A tryptophan set in a loop is the most distinctive residue of this site on acylphosphatase from Bacteroidota. The target sequence, possibly one domain of the protein, was: MVKHYNIVVKGKVQGVWYRKSTLEKAWKLDVRGIVKNMSDGNVYIEVEGNKTQLKTFLDWCGKGPELAEVTDVSIEEGDVLPYTMFEIRY

The starting design was an 89-residue minibinder: NLDYVTEEEFEESMRALGKKILRKVESGEIPFDEDTQKVLEEFKEAAGFDPEAEIDDSLLMKNENFKKVLEKHFPTFYKHLMEWYRRNQ

Computed backbone of the complex, before any changes:
């Protein structure tokens, strides 16, 4: 069953290649959605996949790339959207 | 073939790298060996006490101590950095 999560990642998460690393992780896991920087300094993600894919993706979000310092990951379930790929939005 | 790292983001990431190396040395996660000492000295010289100063990344990339520290302790970042340089050279 495909699910959709809206995710807010807080911490030192911009300027540390978080979006590029998220894109690479998403492609490896074959999940769909978007990642973008927010004006408040947070990173926003929408992700869609099955239970196993999403568990792995969410665990990664809490770690991030090597330069990141993640302090909080907020998750909210949403409606499944017709995403066909994972991409960076601006 | 997807490069979503701008010049400005690259420069910000280099400042973040210097801070992260220092913090990991202070915590003991990275040993304070000769290579790491030289890398931290290069970051101090490039940045000085001005957080807005641009770091000359070309000098850092010629530094073999820098490459050794990155490849050993920040391997994913090192891979991405080399890809960025390849695309922007």
């Amino acid at each position: 069953m495909v699910k959709h999560y809206n995710i807010v990642v807080k911490g030192k998460v911009q300027g540390v290649w978080y979006r590029k690393s998220t894109l690479e992780k998403a492609w490896k896991l074959d999940v769909r959605g978007i990642v973008k920087n927010m004006s408040d300094g947070n990173v926003y993600i929408e992700v869609e996949g099955n239970k196993t894919q999403l568990k792995t993706f969410l665990d990664w979000c809490g770690k991030g790339p090597e330069l990141a310092e993640v302090t909080d990951v907020s998750i909210e379930e949403g409606d499944v959207l017709p995403y066909t790929m994972f991409e960076i939005r601006y | 073939n997807l490069d979503y790292v701008t010049e400005e983001e690259f420069e910000e990431s280099m400042r973040a790298l210097g801070k992260k190396i220092l913090r990991k040395v202070e915590s003991g996660e990275i040993p304070f060996d000769e290579d790491t000492q030289k890398v931290l000295e290069e970051f101090k010289e490039a940045a000085g006490f001005d957080p807005e100063a641009e770091i000359d990344d070309s000098l850092l990339m010629k530094n073999e101590n820098f490459k050794k520290v990155l490849e050993k302790h920040f391997p994913t970042f090192y891979k991405h950095l080399m890809e960025w340089y390849r695309r922007n050279q």

That tryptophan, target W17, lay against the binder's first and fifth helices, with charged target residues such as K12, R19, E66 and E69 elsewhere in the site. Each candidate was built from the best design so far, called the parent sequence, and compared with it. None of these binders was made or assayed, so every structure and outcome here is a computed prediction.

## Candidate 1: E12M, R23Y, E83A

In the binder's first helix, E12 formed a salt bridge with target K12, and R23 formed one with target E69. Binder E83 sat near the like-charged target E24. Replacing them with methionine, tyrosine and alanine was predicted to be severely damaging. No reliable binding mode emerged, perhaps because losing the salt bridges outweighed any relief from repulsion.

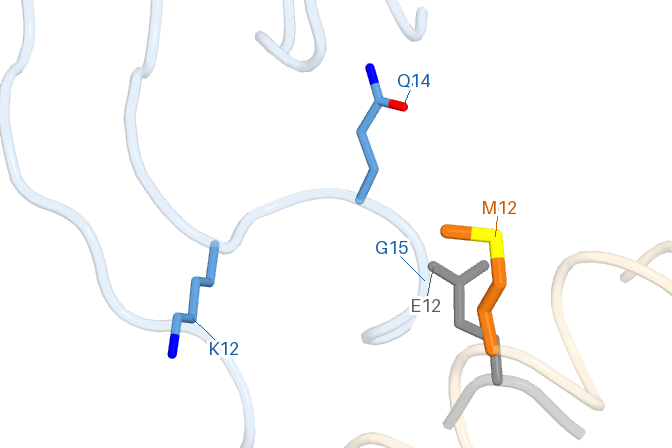
E12M beside target K12, Q14 and G15, with the old side chain gray, the new one orange and target residues blue. These views use one predicted model apiece and draw its polar contacts as dashes; a bond that most other predictions lack is treated as absent in the text.

## Candidate 2: V5L, E9H, E12L

Binder V5, in the opening loop, rested on target W17, while E9 and E12 paired with target R19 and K12. The prediction for these substitutions was very damaging, and the binder's placement became uncertain. Neither histidine nor leucine supplies the negative charge that those basic partners probably favor.

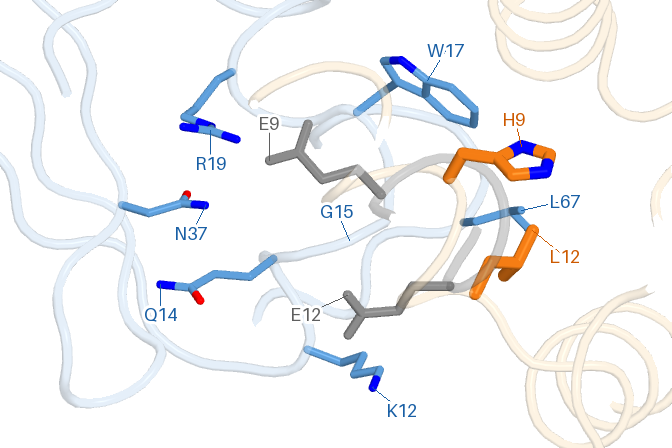
E9H and E12L near target K12, G15, W17 and R19.

## Candidate 3: V5A, E9L, F74L

Here V5 shrank beside target W17, E9 became nonpolar opposite target R19, and leucine replaced F74, a loop residue lying against target E66 and L67. The set was predicted to be highly damaging, leaving no dependable model of the complex. Lost charge and reduced packing could both have contributed.

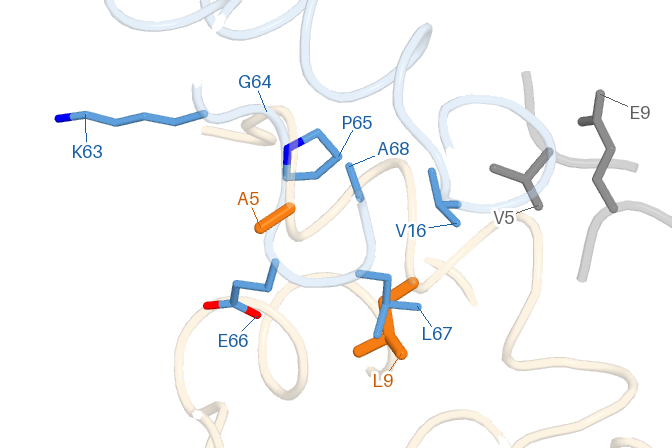
E9L and V5A, overlaid on the earlier design's pose, with target V16, E66 and L67.

## Candidate 4: F10D

Binder F10, in the first helix, only grazed target W17. Aspartate there was predicted to be severely damaging, and the binder had no clear position. So slight a contact does not explain this; the phenylalanine may instead have supported the binder's own fold.

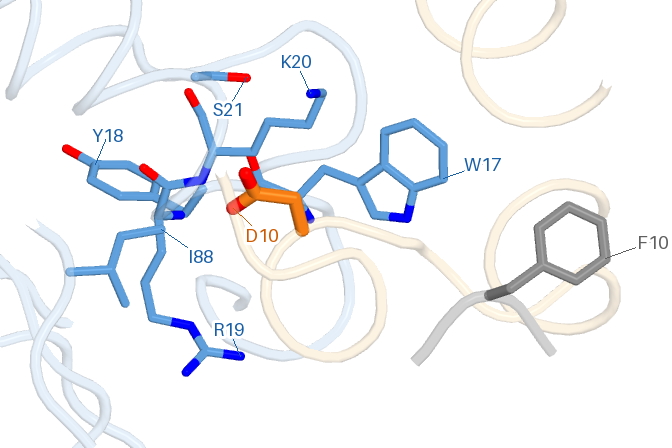
F10D, overlaid on the earlier design's pose, near target W17, Y18 and R19.

## Candidate 5: F43L, F77A, H80F

Binder F43, in the second helix, had no lasting target contact. In the fifth helix, F77 bridged target W17 and L67, while H80 touched target W17 and K20 and hydrogen-bonded to target E24. The combination was predicted to be very damaging and gave no trustworthy complex. Trimming F77 to alanine plausibly left a cavity, though it was not tested alone.

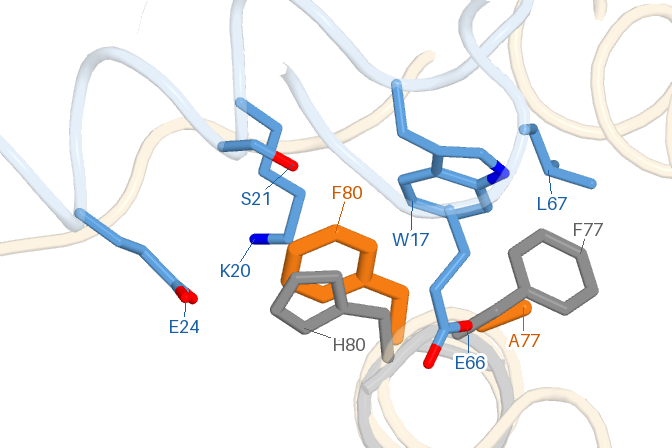
H80F and F77A with target W17, K20, E24 and L67.

## Candidate 6: L2Y, T76Y, H80E

Binder L2 leaned on target W27, T76 hydrogen-bonded to target E66, and H80 did so to target E24. These substitutions were predicted to be tolerated, scoring about level with the parent sequence, which was kept. Y2 lost its contact, while Y76 retained a backbone bond to target E66 and reached target E24. Binder E80 formed a salt bridge with target K20 but sat near the like-charged target E24. Gains and losses may have cancelled.

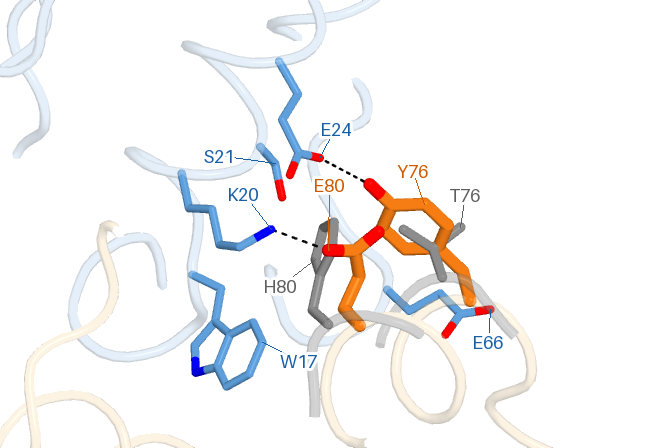
H80E and T76Y among target W17, K20, E24 and E66.

## Candidate 7: V5Y, F77I, H80R

Binder V5, F77 and H80 all touched target W17. Changing them together was predicted to be highly damaging, with no settled binding mode. A bulkier tyrosine, a branched isoleucine and a long arginine may have spoiled the fit around the indole ring.

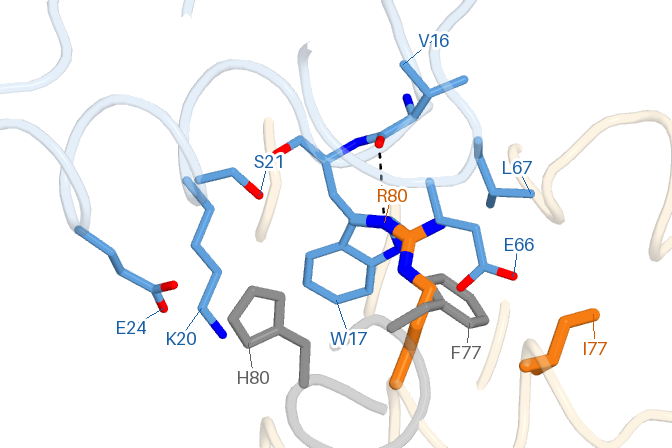
H80R and F77I around target W17, E24 and L67.

## Candidate 8: L2P, K20A, F74Y

Binder L2 touched target W27, and F74 met target E66 and L67. Binder K20, in the first helix, paired with target E69 and hydrogen-bonded to the backbone of target A68. This candidate was predicted to be damaging, and its placement was unreliable. Alanine can make neither of the lysine's polar interactions, a possible cause.

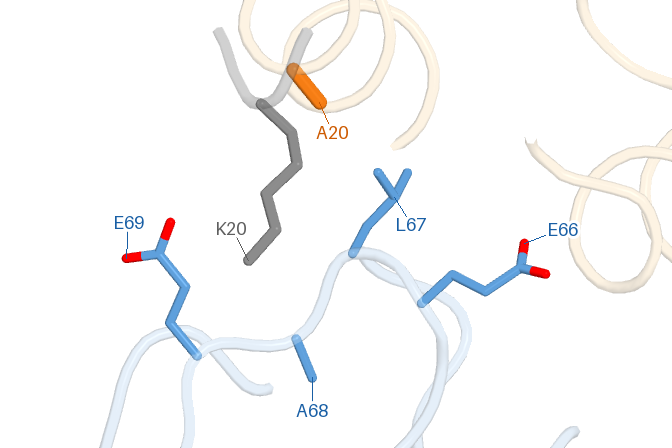
K20A opposite target E66, L67, A68 and E69.

## Candidate 9: T6S, R23K, H80E

Binder T6 had no persistent target contact, R23 paired with target E69, and H80 lay against target W17, K20 and E24. Together the substitutions were predicted to be advantageous, and this became the parent sequence.

Binder K23 kept the salt bridge and E80 still touched target W17, while Y4 gained contact with target W27 and E83 no longer crowded target E24. Yet K23 and E80 sat near like charges, target K12 and E24 respectively. The contacts therefore offer no clear explanation, and no single substitution can take the credit.

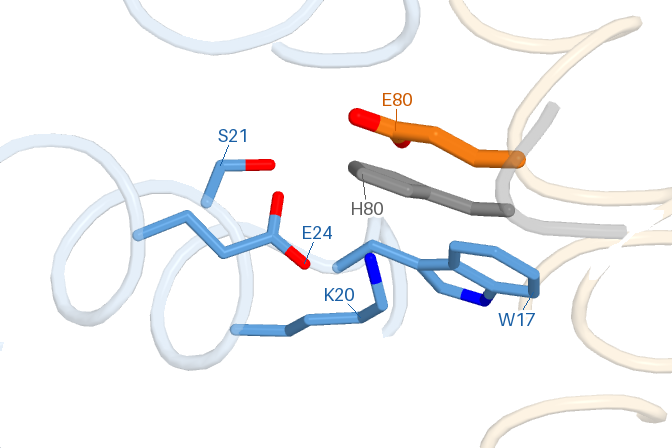
H80E beside target W17, K20, S21 and E24.

## Candidate 10: V5L, E9W, K20R

In the new parent sequence, V5 touched target W17 and K20, and E9 bonded to target R19 and the backbone of target W17. Binder K20 engaged target E69 and the neighboring backbone. Enlarging all three was predicted to be severely damaging, and the complex became ill-defined. Arginine preserved a charge, but tryptophan could not reproduce the glutamate's salt bridge, which may have mattered.

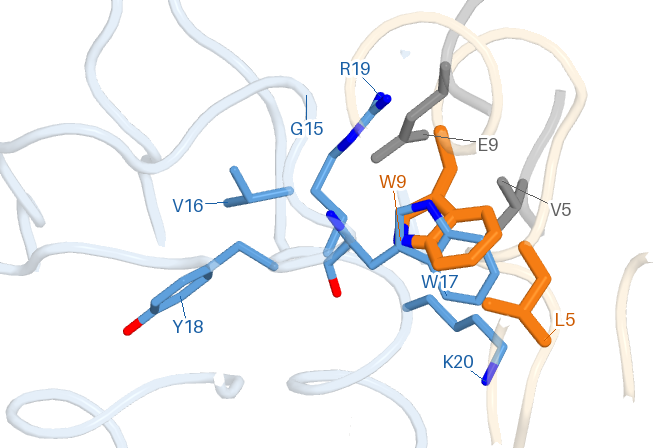
E9W and V5L, overlaid on the earlier design's pose, near target W17, R19 and K20.

## Candidate 11: Y4E

Binder Y4, in the opening loop, covered target L23, W27 and I88. Glutamate here was predicted to be damaging. It made no sustained contact, and binder E9 lost its bond to the backbone of target W17. A charged side chain probably suited this hydrophobic patch poorly.

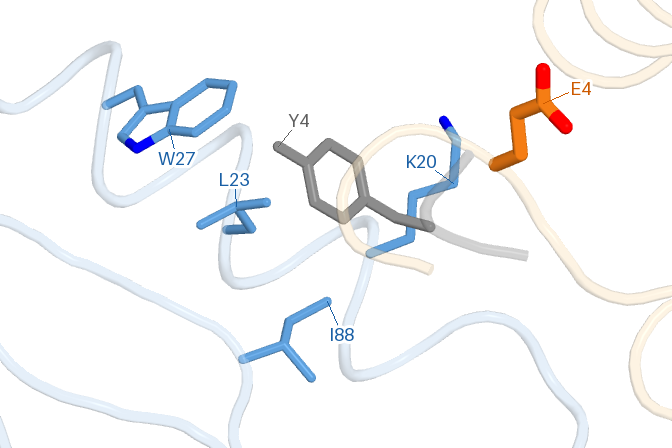
Y4E facing target K20, L23, W27 and I88.

## Candidate 12: Y4D

The same tyrosine, spanning target L23, W27 and I88, was changed to aspartate. This too was predicted to be damaging. D4 merely brushed target I88 and Y90, and the bond from binder E9 to the target backbone again disappeared. Both results suggested that the ring helped hold the adjacent helix in place.

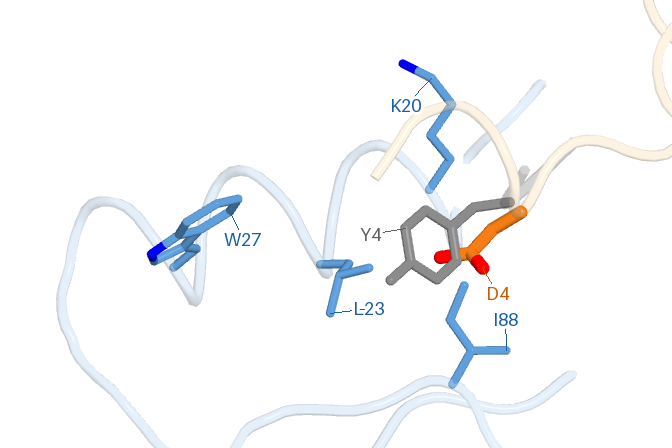
Y4D facing target K20, L23, W27 and I88.

## Candidate 13: Y4D, S13A, W84Y

Y4D at the hydrophobic patch was combined with substitutions at binder S13, which hydrogen-bonded to target W17 and G15, and W84, which rested on target W17. The predicted effect was very damaging, with no credible binding mode. Since Y4D alone had cost less, losing the serine hydroxyl or shrinking the tryptophan probably added to the harm.

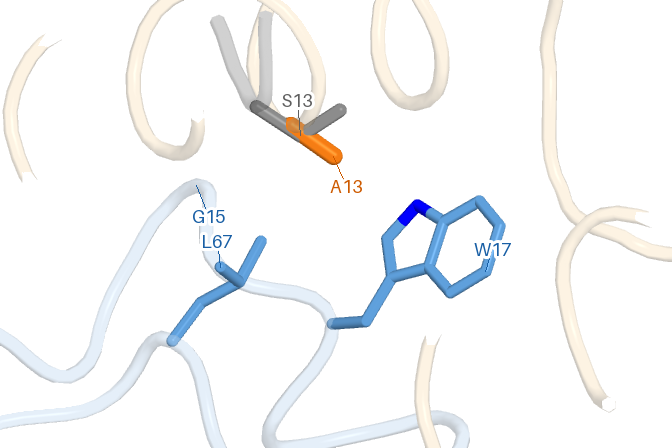
S13A next to target G15, W17 and L67.

## Candidate 14: L17G, K23R, F74P

Binder L17, in the first helix, and F74 both touched target L67, while K23 paired with target E69. These changes were predicted to be highly damaging and left the binder's position unresolved. Arginine had worked at position 23 in the starting design, so suspicion fell on glycine and proline, which remove packing surface and alter backbone preferences.

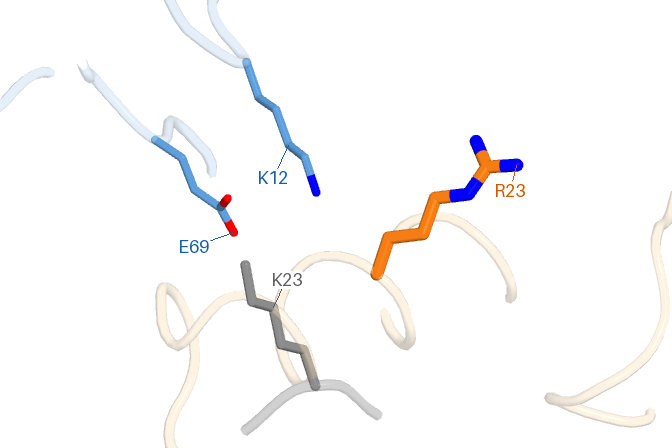
K23R, overlaid on the earlier design's pose, with target K12 and E69.

## Candidate 15: A16W

Binder A16, in the first helix, just skimmed target G15 and V16. Tryptophan there was predicted to be advantageous and was carried into the parent sequence.

Its ring lay against target K12, V16 and E69, and it hydrogen-bonded to the backbone of target L67. Binder E12 regained its salt bridge with target K12, although binder L17 and K20 lost contacts with target L67 and A68 respectively. The indole apparently filled space that alanine had left open, while also supplying a hydrogen-bond donor.

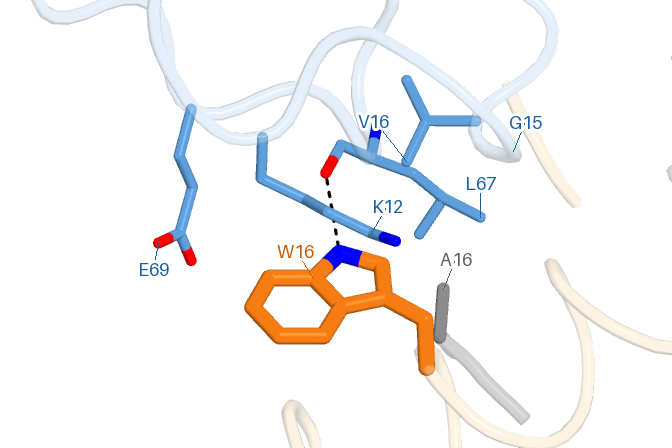
A16W among target K12, V16, L67 and E69.

## Candidate 16: Y4E, N63D, F74W

Binder Y4 now covered target K20, L23, W27 and I88. The loop residue N63 had no regular target contact, and F74 touched target L67. The set was predicted to be damaging. E4 retained only target L23 and I88, whereas W74 reached target E66 as well as L67, and binder T76 gained a bond to target E66. Y4E, already harmful alone, was the likeliest cause.

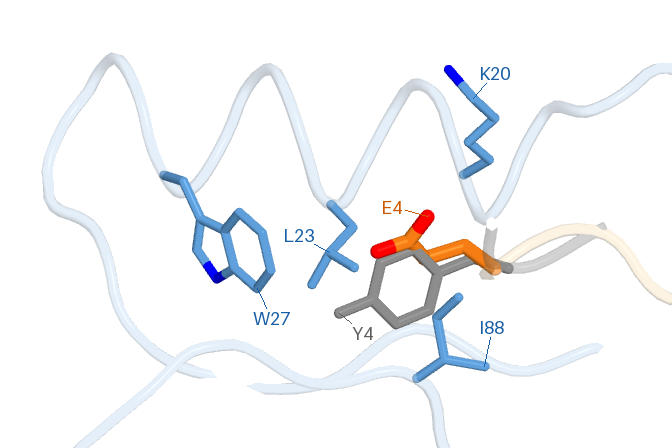
Y4E beside target K20, L23, W27 and I88.

## Candidate 17: E9H, W16Q, H73K

Binder E9 paired with target R19, W16 lay across target K12, V16 and E69, and H73, in the fourth helix, scarcely reached target E66. Replacing them was predicted to be severely damaging, and no convincing complex formed. Giving up both a salt bridge and the broad indole surface was a plausible reason.

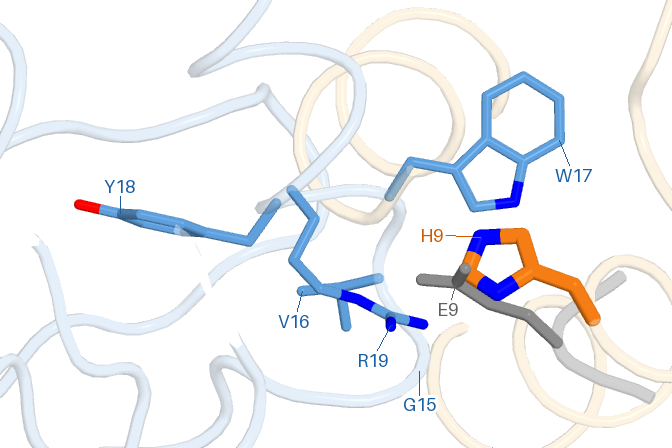
E9H, overlaid on the earlier design's pose, near target G15, W17 and R19.

## Candidate 18: S13D, K20N, F77I

Binder S13 hydrogen-bonded to target W17, K20 paired with target E69, and F77 spanned target W17 and L67. The prediction was again very damaging, with an uncertain binding mode. Aspartate cannot donate the serine's hydrogen bond, asparagine lacks lysine's charge and isoleucine lacks a ring; any of these could have been responsible.

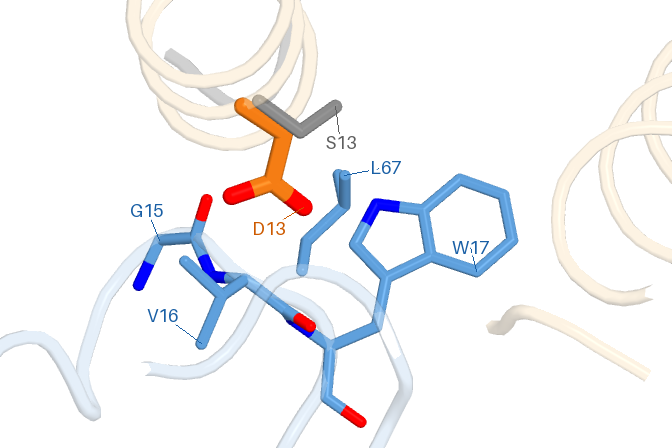
S13D, overlaid on the earlier design's pose, beside target G15, V16, W17 and L67.

## Candidate 19: E42M, A46N, F74W

Binder E42, in the second helix, and A46, in a loop, had no consistent target contact, while F74 touched target L67. The substitutions were predicted to be advantageous and were adopted.

M42 and N46 stayed clear of the target. As in candidate 16, W74 covered target E66 and L67, and binder T76 gained a hydrogen bond to target E66. Binder S13 lost some packing against target W17. The larger ring may have helped, but it was never tested alone.

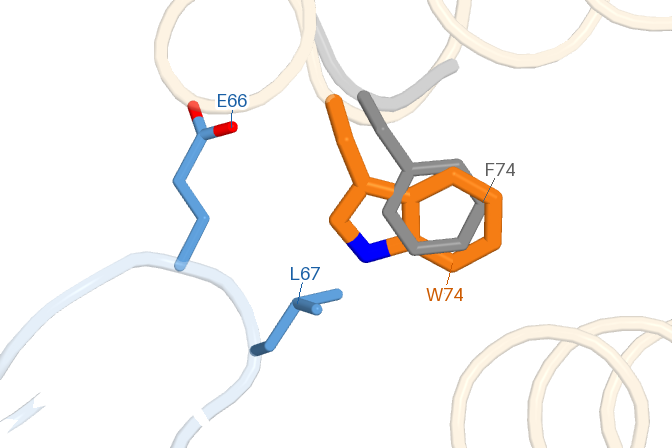
F74W against target E66 and L67.

## What the target wants

Candidate 19 was the best design overall, predicted to be far better than the start and modelled with a confident interface. It carried T6S, A16W, R23K, E42M, A46N, F74W and H80E: NLDYVSEEEFEESMRWLGKKILKKVESGEIPFDEDTQKVLEMFKENAGFDPEAEIDDSLLMKNENFKKVLEKHWPTFYKELMEWYRRNQ

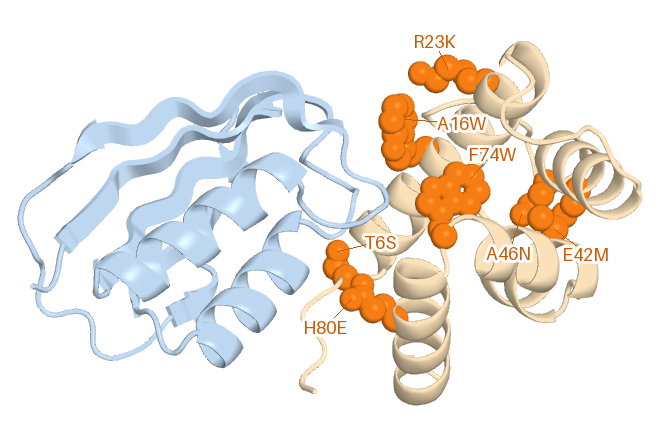
The final complex, with the target pale blue, the binder pale orange and side chains that differ from the start as orange spheres.

The predictions favor surrounding target W17 with nonpolar surface, here from binder V5, F77, L81 and W84, together with a small hydrogen-bonding residue at position 13. They also favor large aromatics on nearby patches: binder Y4 over target L23, W27 and I88, binder W16 against target K12, V16 and E69, and binder W74 over target E66 and L67. Single substitutions supported positions 4 and 16, while the case for W74 was less direct.

The favored polar pattern is acidic residues at binder positions 9 and 12, facing target R19 and K12, lysine at binder position 20, facing target E69, and hydrogen bonding from binder T76 to target E66. Every candidate that replaced E9, E12, S13, K20 or F77 of the binder fared worse, though always alongside other changes. The predictions argue against removing those salt bridges, shrinking the side chains around target W17, and placing an acidic residue at binder position 4 or 10, even though F10 hardly touched the target.